# Review of a minibinder against a Jannaschia VOC family protein

A tyrosine next to a proline on a loop is the most distinctive feature of this site on the target, a VOC family protein from Jannaschia. Nearby lie strands with several hydrophobic side chains and a helical stretch bearing a methionine. All structures here were computed, and every statement about binding is a prediction drawn from those models rather than a measurement.

Target sequence: MLNVHQITPFVTVPDLGEGIAFFEGLGFECTFRGCDPDYAFLRCDGGAIRLLADSSATATAAMAQAIVYVDVADVDQLHVALRPFLNSCADDVANGPRDQPYGQRELIVRAPGGTLIFFGSPIK

Starting binder, 90 residues: HLTPEERQRYEEMSMEKMEALVSQIEELGETELAERLRKVLRDFRRTGDEEELMEGLAEVIEEYYPGASEAVRQLLQATYMTAQAYVLAK

Predicted structure:
């Protein structure tokens, strides 16, 4: 049996400061920022992510079809909480919440650089 | 945002991935399911209609997902999420 403590995906963004601001808008907290390489560690409740800066991130993320799936207790409550931040973003940044054919209700948010963040909870 | 060339390349990659996932579904013995999914993908190649793609995949997946094995469920979800990621790309 593995004693896994945490899995933290790397998300590539075109600019580190922009990436940090975006994920802080989604409720993450940046707890470490390095500058050689341009790198950040951000935490939320029971999870975390790492950011790496790469000015070509949009093309790279799209071609890799990068997705981070975040299981949440209630995606509709999450959406209400995020609405002020999402309203400050471009109109096509957030999609949903929507019921999906595989039994999840999902809010999908496009991060700088093109990585999609899926926030999902079971359809009730 | 993606350039037109990047978007076209992303479409090709997304279609290839979905076709490969559907082939894995067929390899698990779900021949009818695979045929229905392939029809949706062929129609999309012909028309380019993204709304029709998402609706067509959703209809098939909603029908088969509840009764599917865990392996087939994972492949169906991956297929749908691949299409959705492509459609939402900017």
């Amino acid at each position: 049996m593995l004693n896994v403590h945490q899995i933290t995906p790397f998300v590539t963004v075109p600019d580190l400061g922009e990436g940090i601001a975006f994920f802080e808008g989604l409720g993450f907290e940046c707890t470490f920022r390095g500058c050689d390489p341009d790198y950040a560690f951000l935490r939320c409740d029971g999870g975390a992510i790492r950011l790496l800066a790469d000015s070509s991130a949009t093309a790279t993320a799209a071609m890799a079809q990068a997705i981070v799936y975040v299981d949440v207790a209630d995606v509709d409550q999450l959406h209400v909480a995020l609405r002020p931040f999402l309203n400050s973003c471009a109109d096509d940044v957030a999609n949903g919440p929507r019921d999906q054919p595989y039994g999840q209700r999902e809010l999908i948010v496009r991060a700088p650089g093109g990585t999609l963040i899926f926030f999902g909870s079971p359809i009730k | 945002h993606l350039t037109p060339e990047e978007r076209q390349r992303y479409e090709e990659m997304s279609m290839e991935k979905m076709e490969a996932l559907v082939s894995q579904i067929e390899e698990l013995g779900e021949t009818e399911l695979a045929e229905r999914l392939r029809k949706v993908l062929r129609d999309f190649r012909r028309t380019g209609d993204e709304e029709e793609l998402m609706e067509g995949l959703a209809e098939v997946i909603e029908e088969y997902y509840p009764g599917a094995s865990e392996a087939v469920r994972q492949l169906l979800q991956a297929t749908y999420m691949t299409a959705q990621a492509y459609v939402l790309a900017k």

In the starting model, binder helix 1 lay against target Ala62, Met63 and Gln65. Helix 3 met the target loop carrying Pro101 and Tyr102, and helix 4 ran from that loop across the strands. Each mutant was compared with the parent sequence, meaning the best design up to that point.

1. The predicted effect of A85I with K90M was to weaken binding. In binder helix 4, Ala85 had only grazed target Ile67 and Leu116, whereas isoleucine pressed against both and reached Phe118. At the binder's C-terminus, Lys90 had rested on target Asp92 and Arg110, and methionine found no lasting partner. Helix 1 gained a contact from Tyr10 to target Met63 but lost others, including the hydrogen bond from Ser14 to target Gln65. Crowding at position 85 or the lost terminal contacts could have been responsible, and this mutant could not separate them.

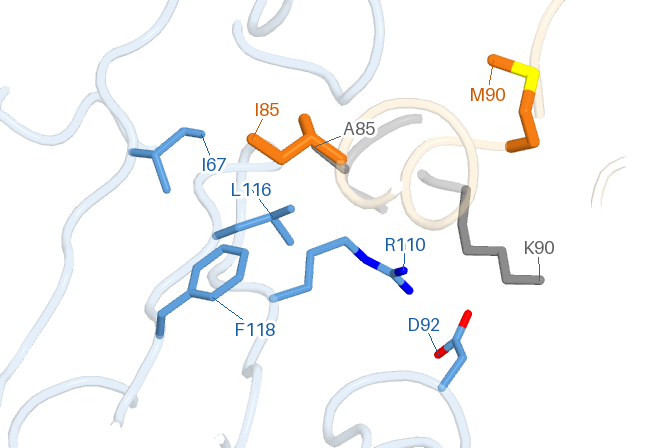
A85I and K90M near target Ile67, Asp92, Arg110, Leu116 and Phe118, with old side chains in gray, new ones in orange and target residues in blue. These views use one predicted model apiece and draw its polar contacts as dashes; the text follows the consensus of the predictions, so the two can differ.

2. For E62R, the prediction was that binding stayed flat. Glu62 in binder helix 3 had leaned on target Pro101, which arginine only brushed. Reversing the charge and loosening the contact made little difference, suggesting that this position contributed little.

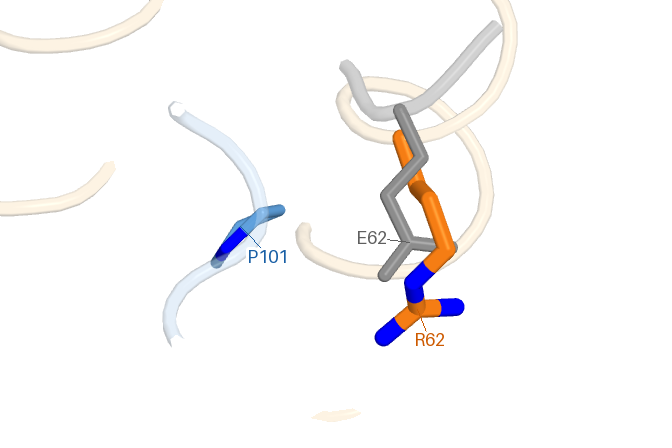
E62R beside target Pro101.

3. Applied to the parent sequence, M81V was predicted to disfavor binding. Met81 in binder helix 4 had spanned target Ile67, Tyr69, Tyr102 and Phe118, while valine kept only Tyr102 and Phe118. In helix 1, Tyr10 picked up target Met63, and near the N-terminus Leu2 left target Thr58. A long, flexible side chain probably suited this broad hydrophobic patch better than a short, branched one.

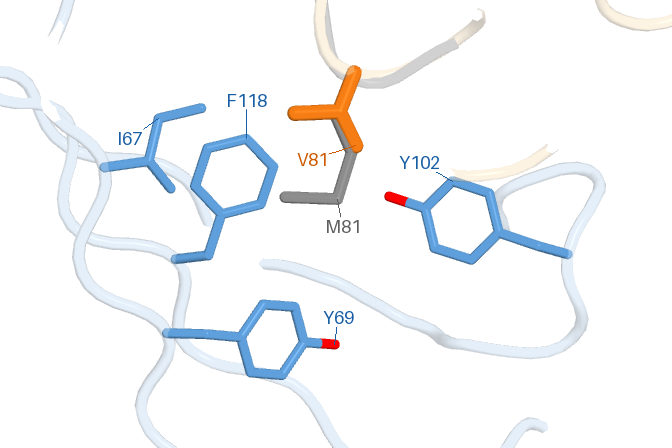
M81V with target Ile67, Tyr69, Tyr102 and Phe118.

4. With Q84E, the modeled affinity stayed about where it was. Gln84 in binder helix 4 had hydrogen-bonded to target Gln100 and touched Ile108. Glutamate kept both interactions and added a salt bridge to target Arg98, but also put its negative charge close to target Glu106. The attraction and repulsion may have canceled.

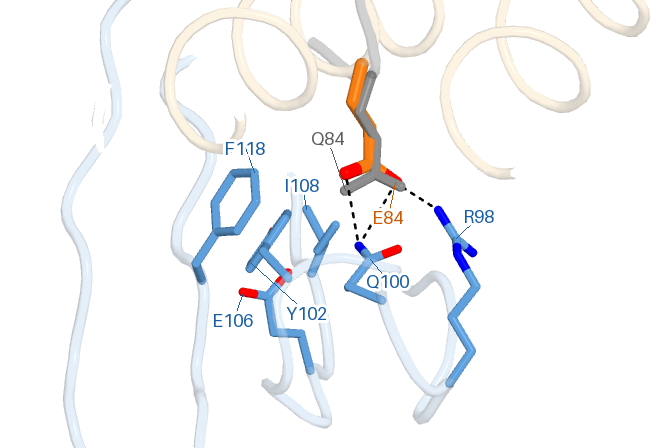
Q84E among target Arg98, Gln100, Glu106 and Ile108.

5. According to the structural model, Y10F left binding essentially unaffected. Tyr10 in binder helix 1 had lain against target Ala62 and Gln65, and phenylalanine added Met63 to these. Binder Leu2 also reached target Ala59, and binder Ala85 met target Gln65. The tyrosine hydroxyl appeared dispensable, though the extra contacts brought no clear benefit.

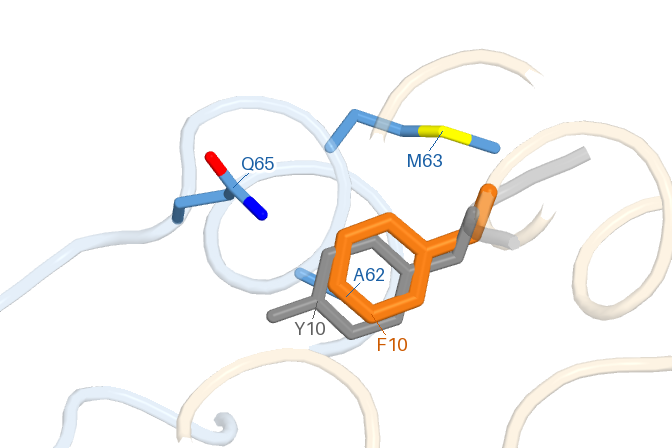
Y10F against target Ala62, Met63 and Gln65.

6. Q84L gave a mutant predicted to be on par with the parent sequence. Leucine gave up the glutamine's hydrogen bond to target Gln100, kept the contact with Ile108 and extended to Phe118. In this background, a polar interaction seemed to have been traded for a hydrophobic one of similar worth.

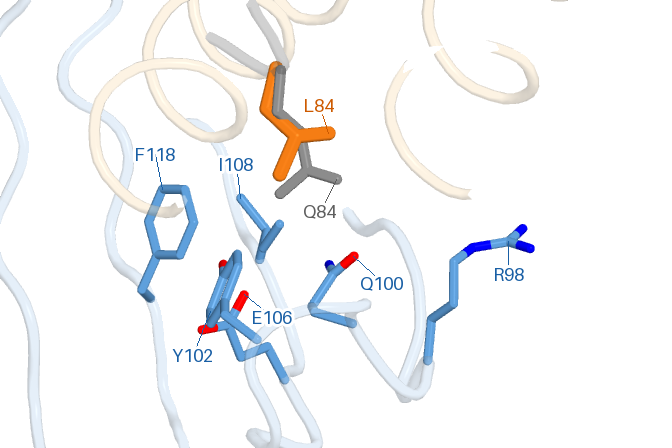
Q84L near target Gln100, Ile108 and Phe118.

7. The expected effect of E6R was binding neither stronger nor weaker. Glu6, early in binder helix 1, had made only glancing contact with target Ala59 and Met63, and arginine settled against Ala59. Neither target residue is charged, which may explain the indifference to a charge reversal.

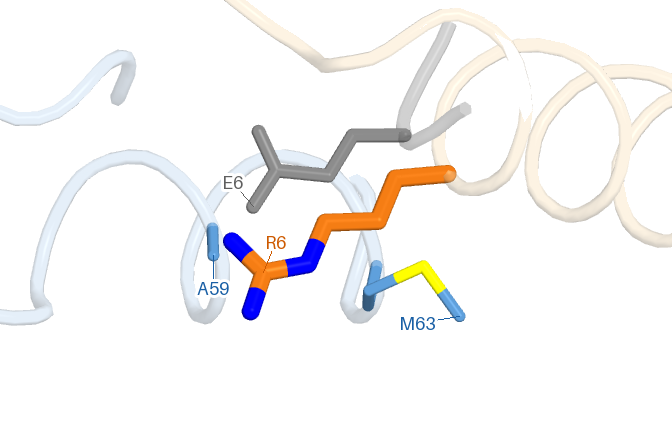
E6R beside target Ala59 and Met63.

8. For Y10F combined with Y65F, predicted binding was again level. Binder Phe10 once more added target Met63 to Ala62 and Gln65, and Phe65 in binder helix 3 lay against target Tyr102 as the tyrosine had. Binder Leu2 gained target Ala59, while binder Gln84 lost target Ile108. Neither hydroxyl seemed necessary, consistent with contacts made mainly by the rings.

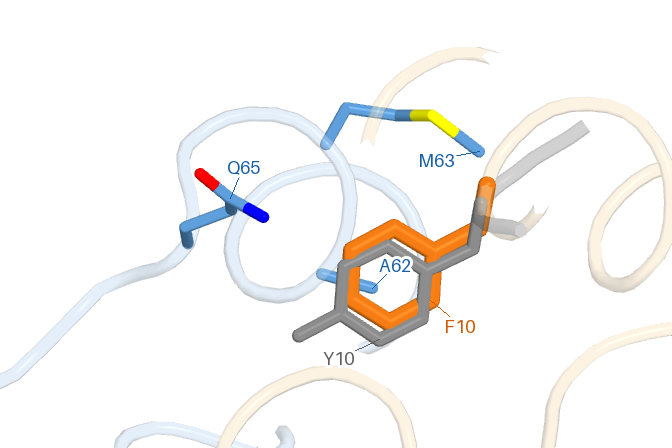
The Y10F mutation of this pair, with target Ala62, Met63 and Gln65.

9. Introduced into the parent sequence, E6L was computed to be neutral for binding. Like arginine, leucine replaced the glutamate's faint contacts with a firmer one to target Ala59. Acidic, basic and hydrophobic side chains had now performed alike, as might be expected at the rim of an interface.

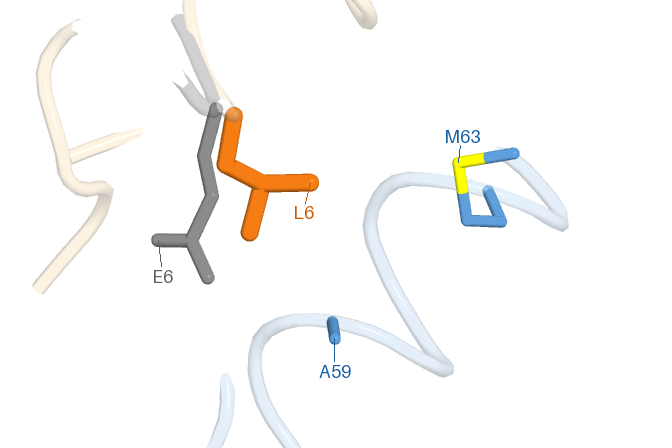
E6L beside target Ala59 and Met63.

10. With A85V, the predicted affinity fell. Valine engaged target Ile67, Leu116 and Phe118, where alanine had scarcely reached the first two. Meanwhile binder Leu2 lost target Thr58, and binder Tyr10 and Ser14 both lost target Gln65. The Leu2 and Ser14 losses had also appeared in the mutant containing A85I, but here position 85 changed alone. A larger, β-branched side chain may have shifted the binder enough to unseat helix 1, and such residues are also less favorable in a helix than alanine.

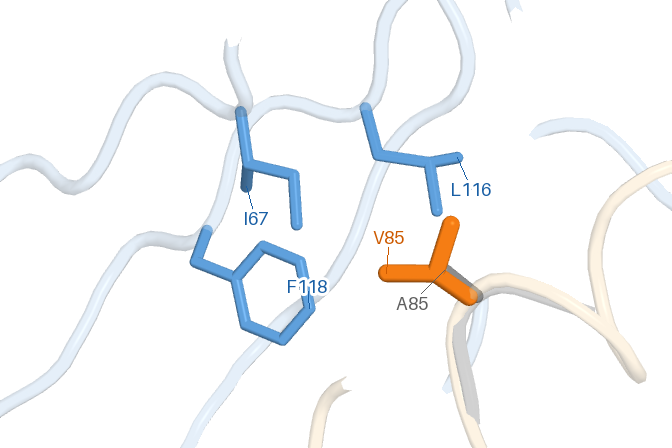
A85V facing target Ile67, Leu116 and Phe118.

11. In the model, Y10L together with K90R increased binding to the target. Binder Leu10 touched target Met63 as well as the tyrosine's partners, Ala62 and Gln65. Arg90 kept the lysine's contact with target Arg110 but not with Asp92. Binder Leu2 gained target Ala59, and binder Thr82 formed a hydrogen bond with target Gln65 involving the backbone. The smaller leucine may have let the helices seat better, but phenylalanine had reached the same target residues without benefit, and neither mutation was tested alone. Both were carried forward into the new parent sequence.

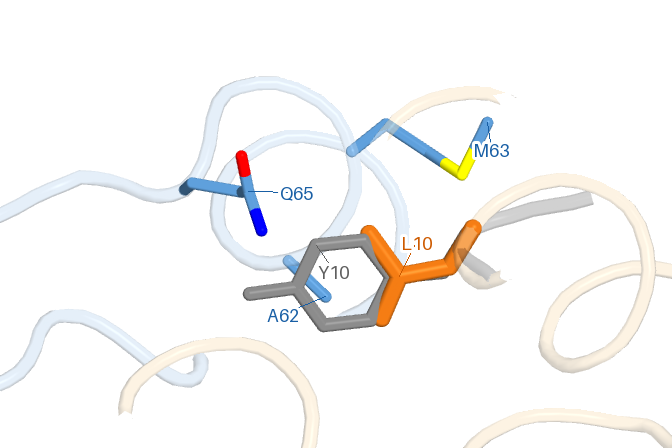
The Y10L mutation of this pair, with target Ala62, Met63 and Gln65.

12. Q84L, tried on this new parent sequence, gave what was predicted to be a better binder. Here binder Gln84 had touched target Ile108 but no longer hydrogen-bonded to Gln100, and leucine moved the contact to Phe118. This offered a plausible reason why the mutation had been neutral earlier: leucine now gained an aromatic neighbor without sacrificing a hydrogen bond. Q84L was retained alongside Y10L and K90R.

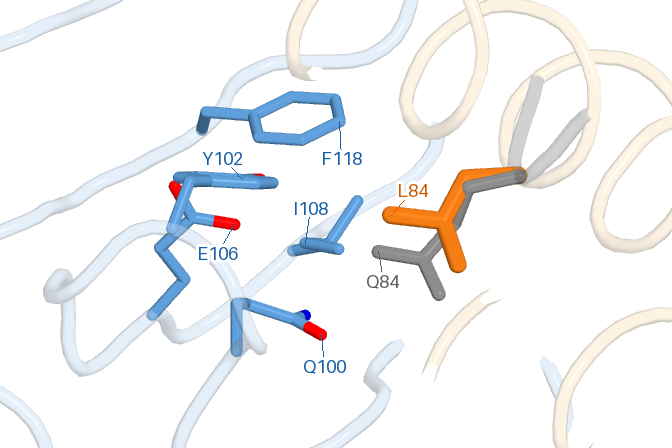
Q84L near target Gln100, Ile108 and Phe118.

13. The computed effect of M13F was to weaken binding. Met13 in binder helix 1 had rested on target Met63, whereas phenylalanine lay against Gln65 instead. Binder Lys17 lost its hydrogen bond to that glutamine, and binder Glu6 gained target Ala59. The rigid ring apparently could not reproduce the pliable fit between the methionines and ended up beside a more polar partner.

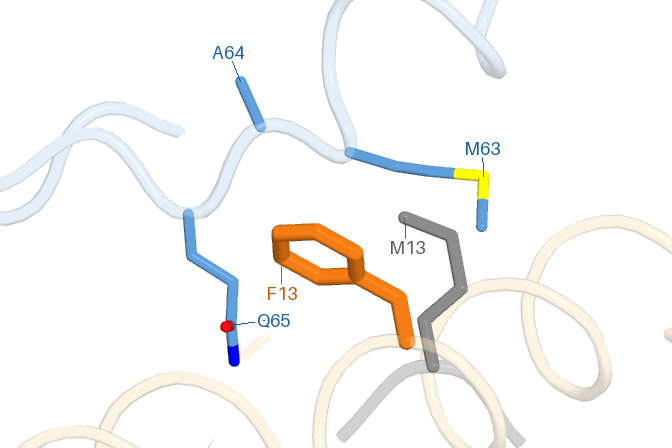
M13F with target Met63, Ala64 and Gln65.

14. For A78E, the prediction was that binding went up. Neither alanine nor glutamate at this position in binder helix 4 made a persistent contact with the target, and binder Leu10 and Lys17 both lost their interactions with target Gln65. The contacts did not explain the gain. A78E was added to the parent sequence.

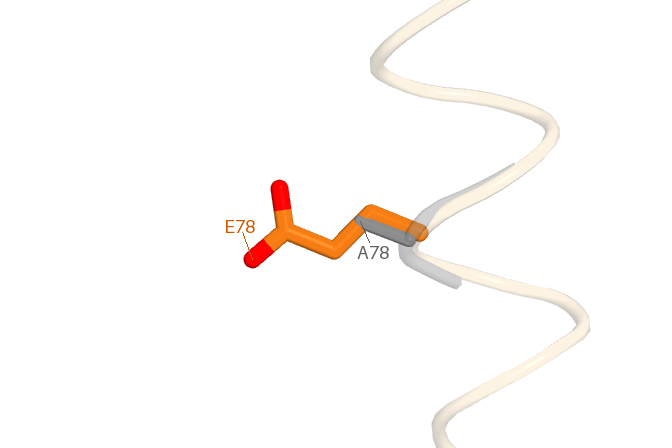
A78E, with no target residue close enough to be drawn.

15. Made in that parent sequence, I61F was expected to disfavor binding. Ile61 in binder helix 3 had sat against target Pro101, and phenylalanine extended to Tyr102 as well. Binder Tyr65 and Gln77 both lost their hold on target Tyr102, and binder Met81 lost target Ile67. A new hydrogen bond from binder Tyr80 to target Gln100 evidently did not compensate. The ring seemed to have crowded out the side chains already gathered around the target tyrosine.

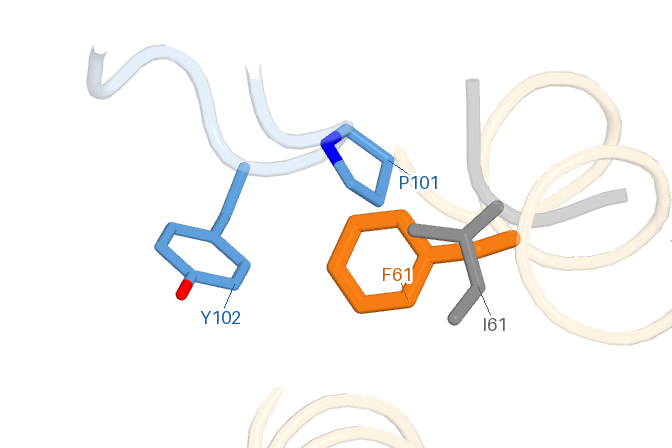
I61F against target Pro101 and Tyr102.

16. With E6R, tested again in the updated background, the computed affinity held about steady. Binder Glu6 had by then come to rest on target Met63, and arginine went to Ala59 instead. Binder Arg9 picked up Met63, while binder Leu10 exchanged target Ala62 for Gln65. The contacts were redistributed without apparent gain, and the mutation was not kept.

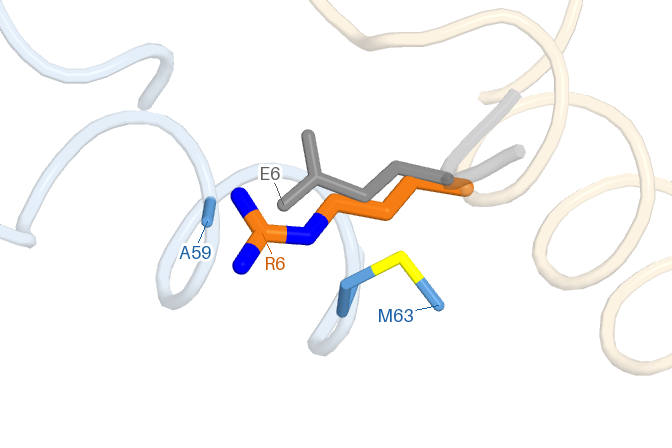
E6R beside target Ala59 and Met63.

The best design overall carried Y10L, A78E, Q84L and K90R. It was predicted to bind far better than the starting binder, and its interface was modeled with confidence.

Final sequence: HLTPEERQRLEEMSMEKMEALVSQIEELGETELAERLRKVLRDFRRTGDEEELMEGLAEVIEEYYPGASEAVRQLLQETYMTALAYVLAR

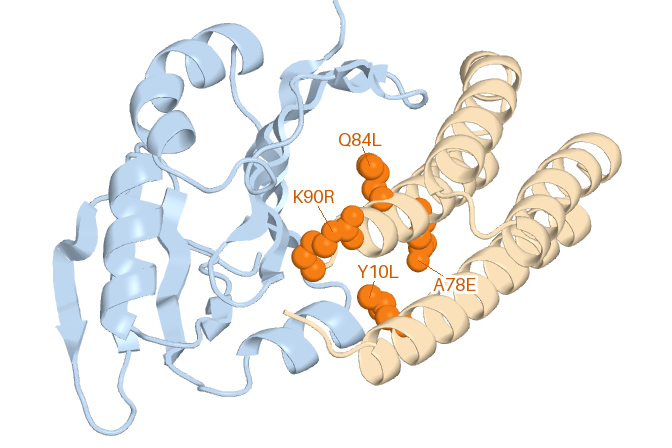
The whole final complex, with the target in pale blue, the binder in pale orange and the side chains that differ from the start as orange spheres.

Taken together, the predictions favored a largely hydrophobic interface with closely matched side-chain sizes. Target Pro101 and Tyr102 were enclosed by binder Ala58, Ile61, Tyr65, Gln77 and Tyr80, with isoleucine preferred to phenylalanine at 61 and either ring tolerated at 65. On the strands, the models favored a long, flexible methionine at binder position 81, reaching target Ile67, Tyr102 and Phe118, and a small alanine at 85. Leucine at 84 was preferred in the background where glutamine had lost its hydrogen bond. Binder Leu88, never varied, covered target Asn95, Ile108 and Leu116 and made a backbone hydrogen bond with Arg110.

Around target Ala62 and Met63, the predictions favored methionine at binder position 13 and leucine at 10, the latter tested only together with Arg90. Binder Ser14 and Thr82 supplied hydrogen bonds to target Gln65. Glutamate at binder position 78 was favored for reasons the contacts left open, while positions 6 and 62 tolerated charge reversal. The changes to avoid, by these predictions, were shortening Met81 to valine, placing β-branched residues at 85, and putting phenylalanine at 13 or 61. Added contacts at a mutated residue were a poor guide when established ones were lost elsewhere.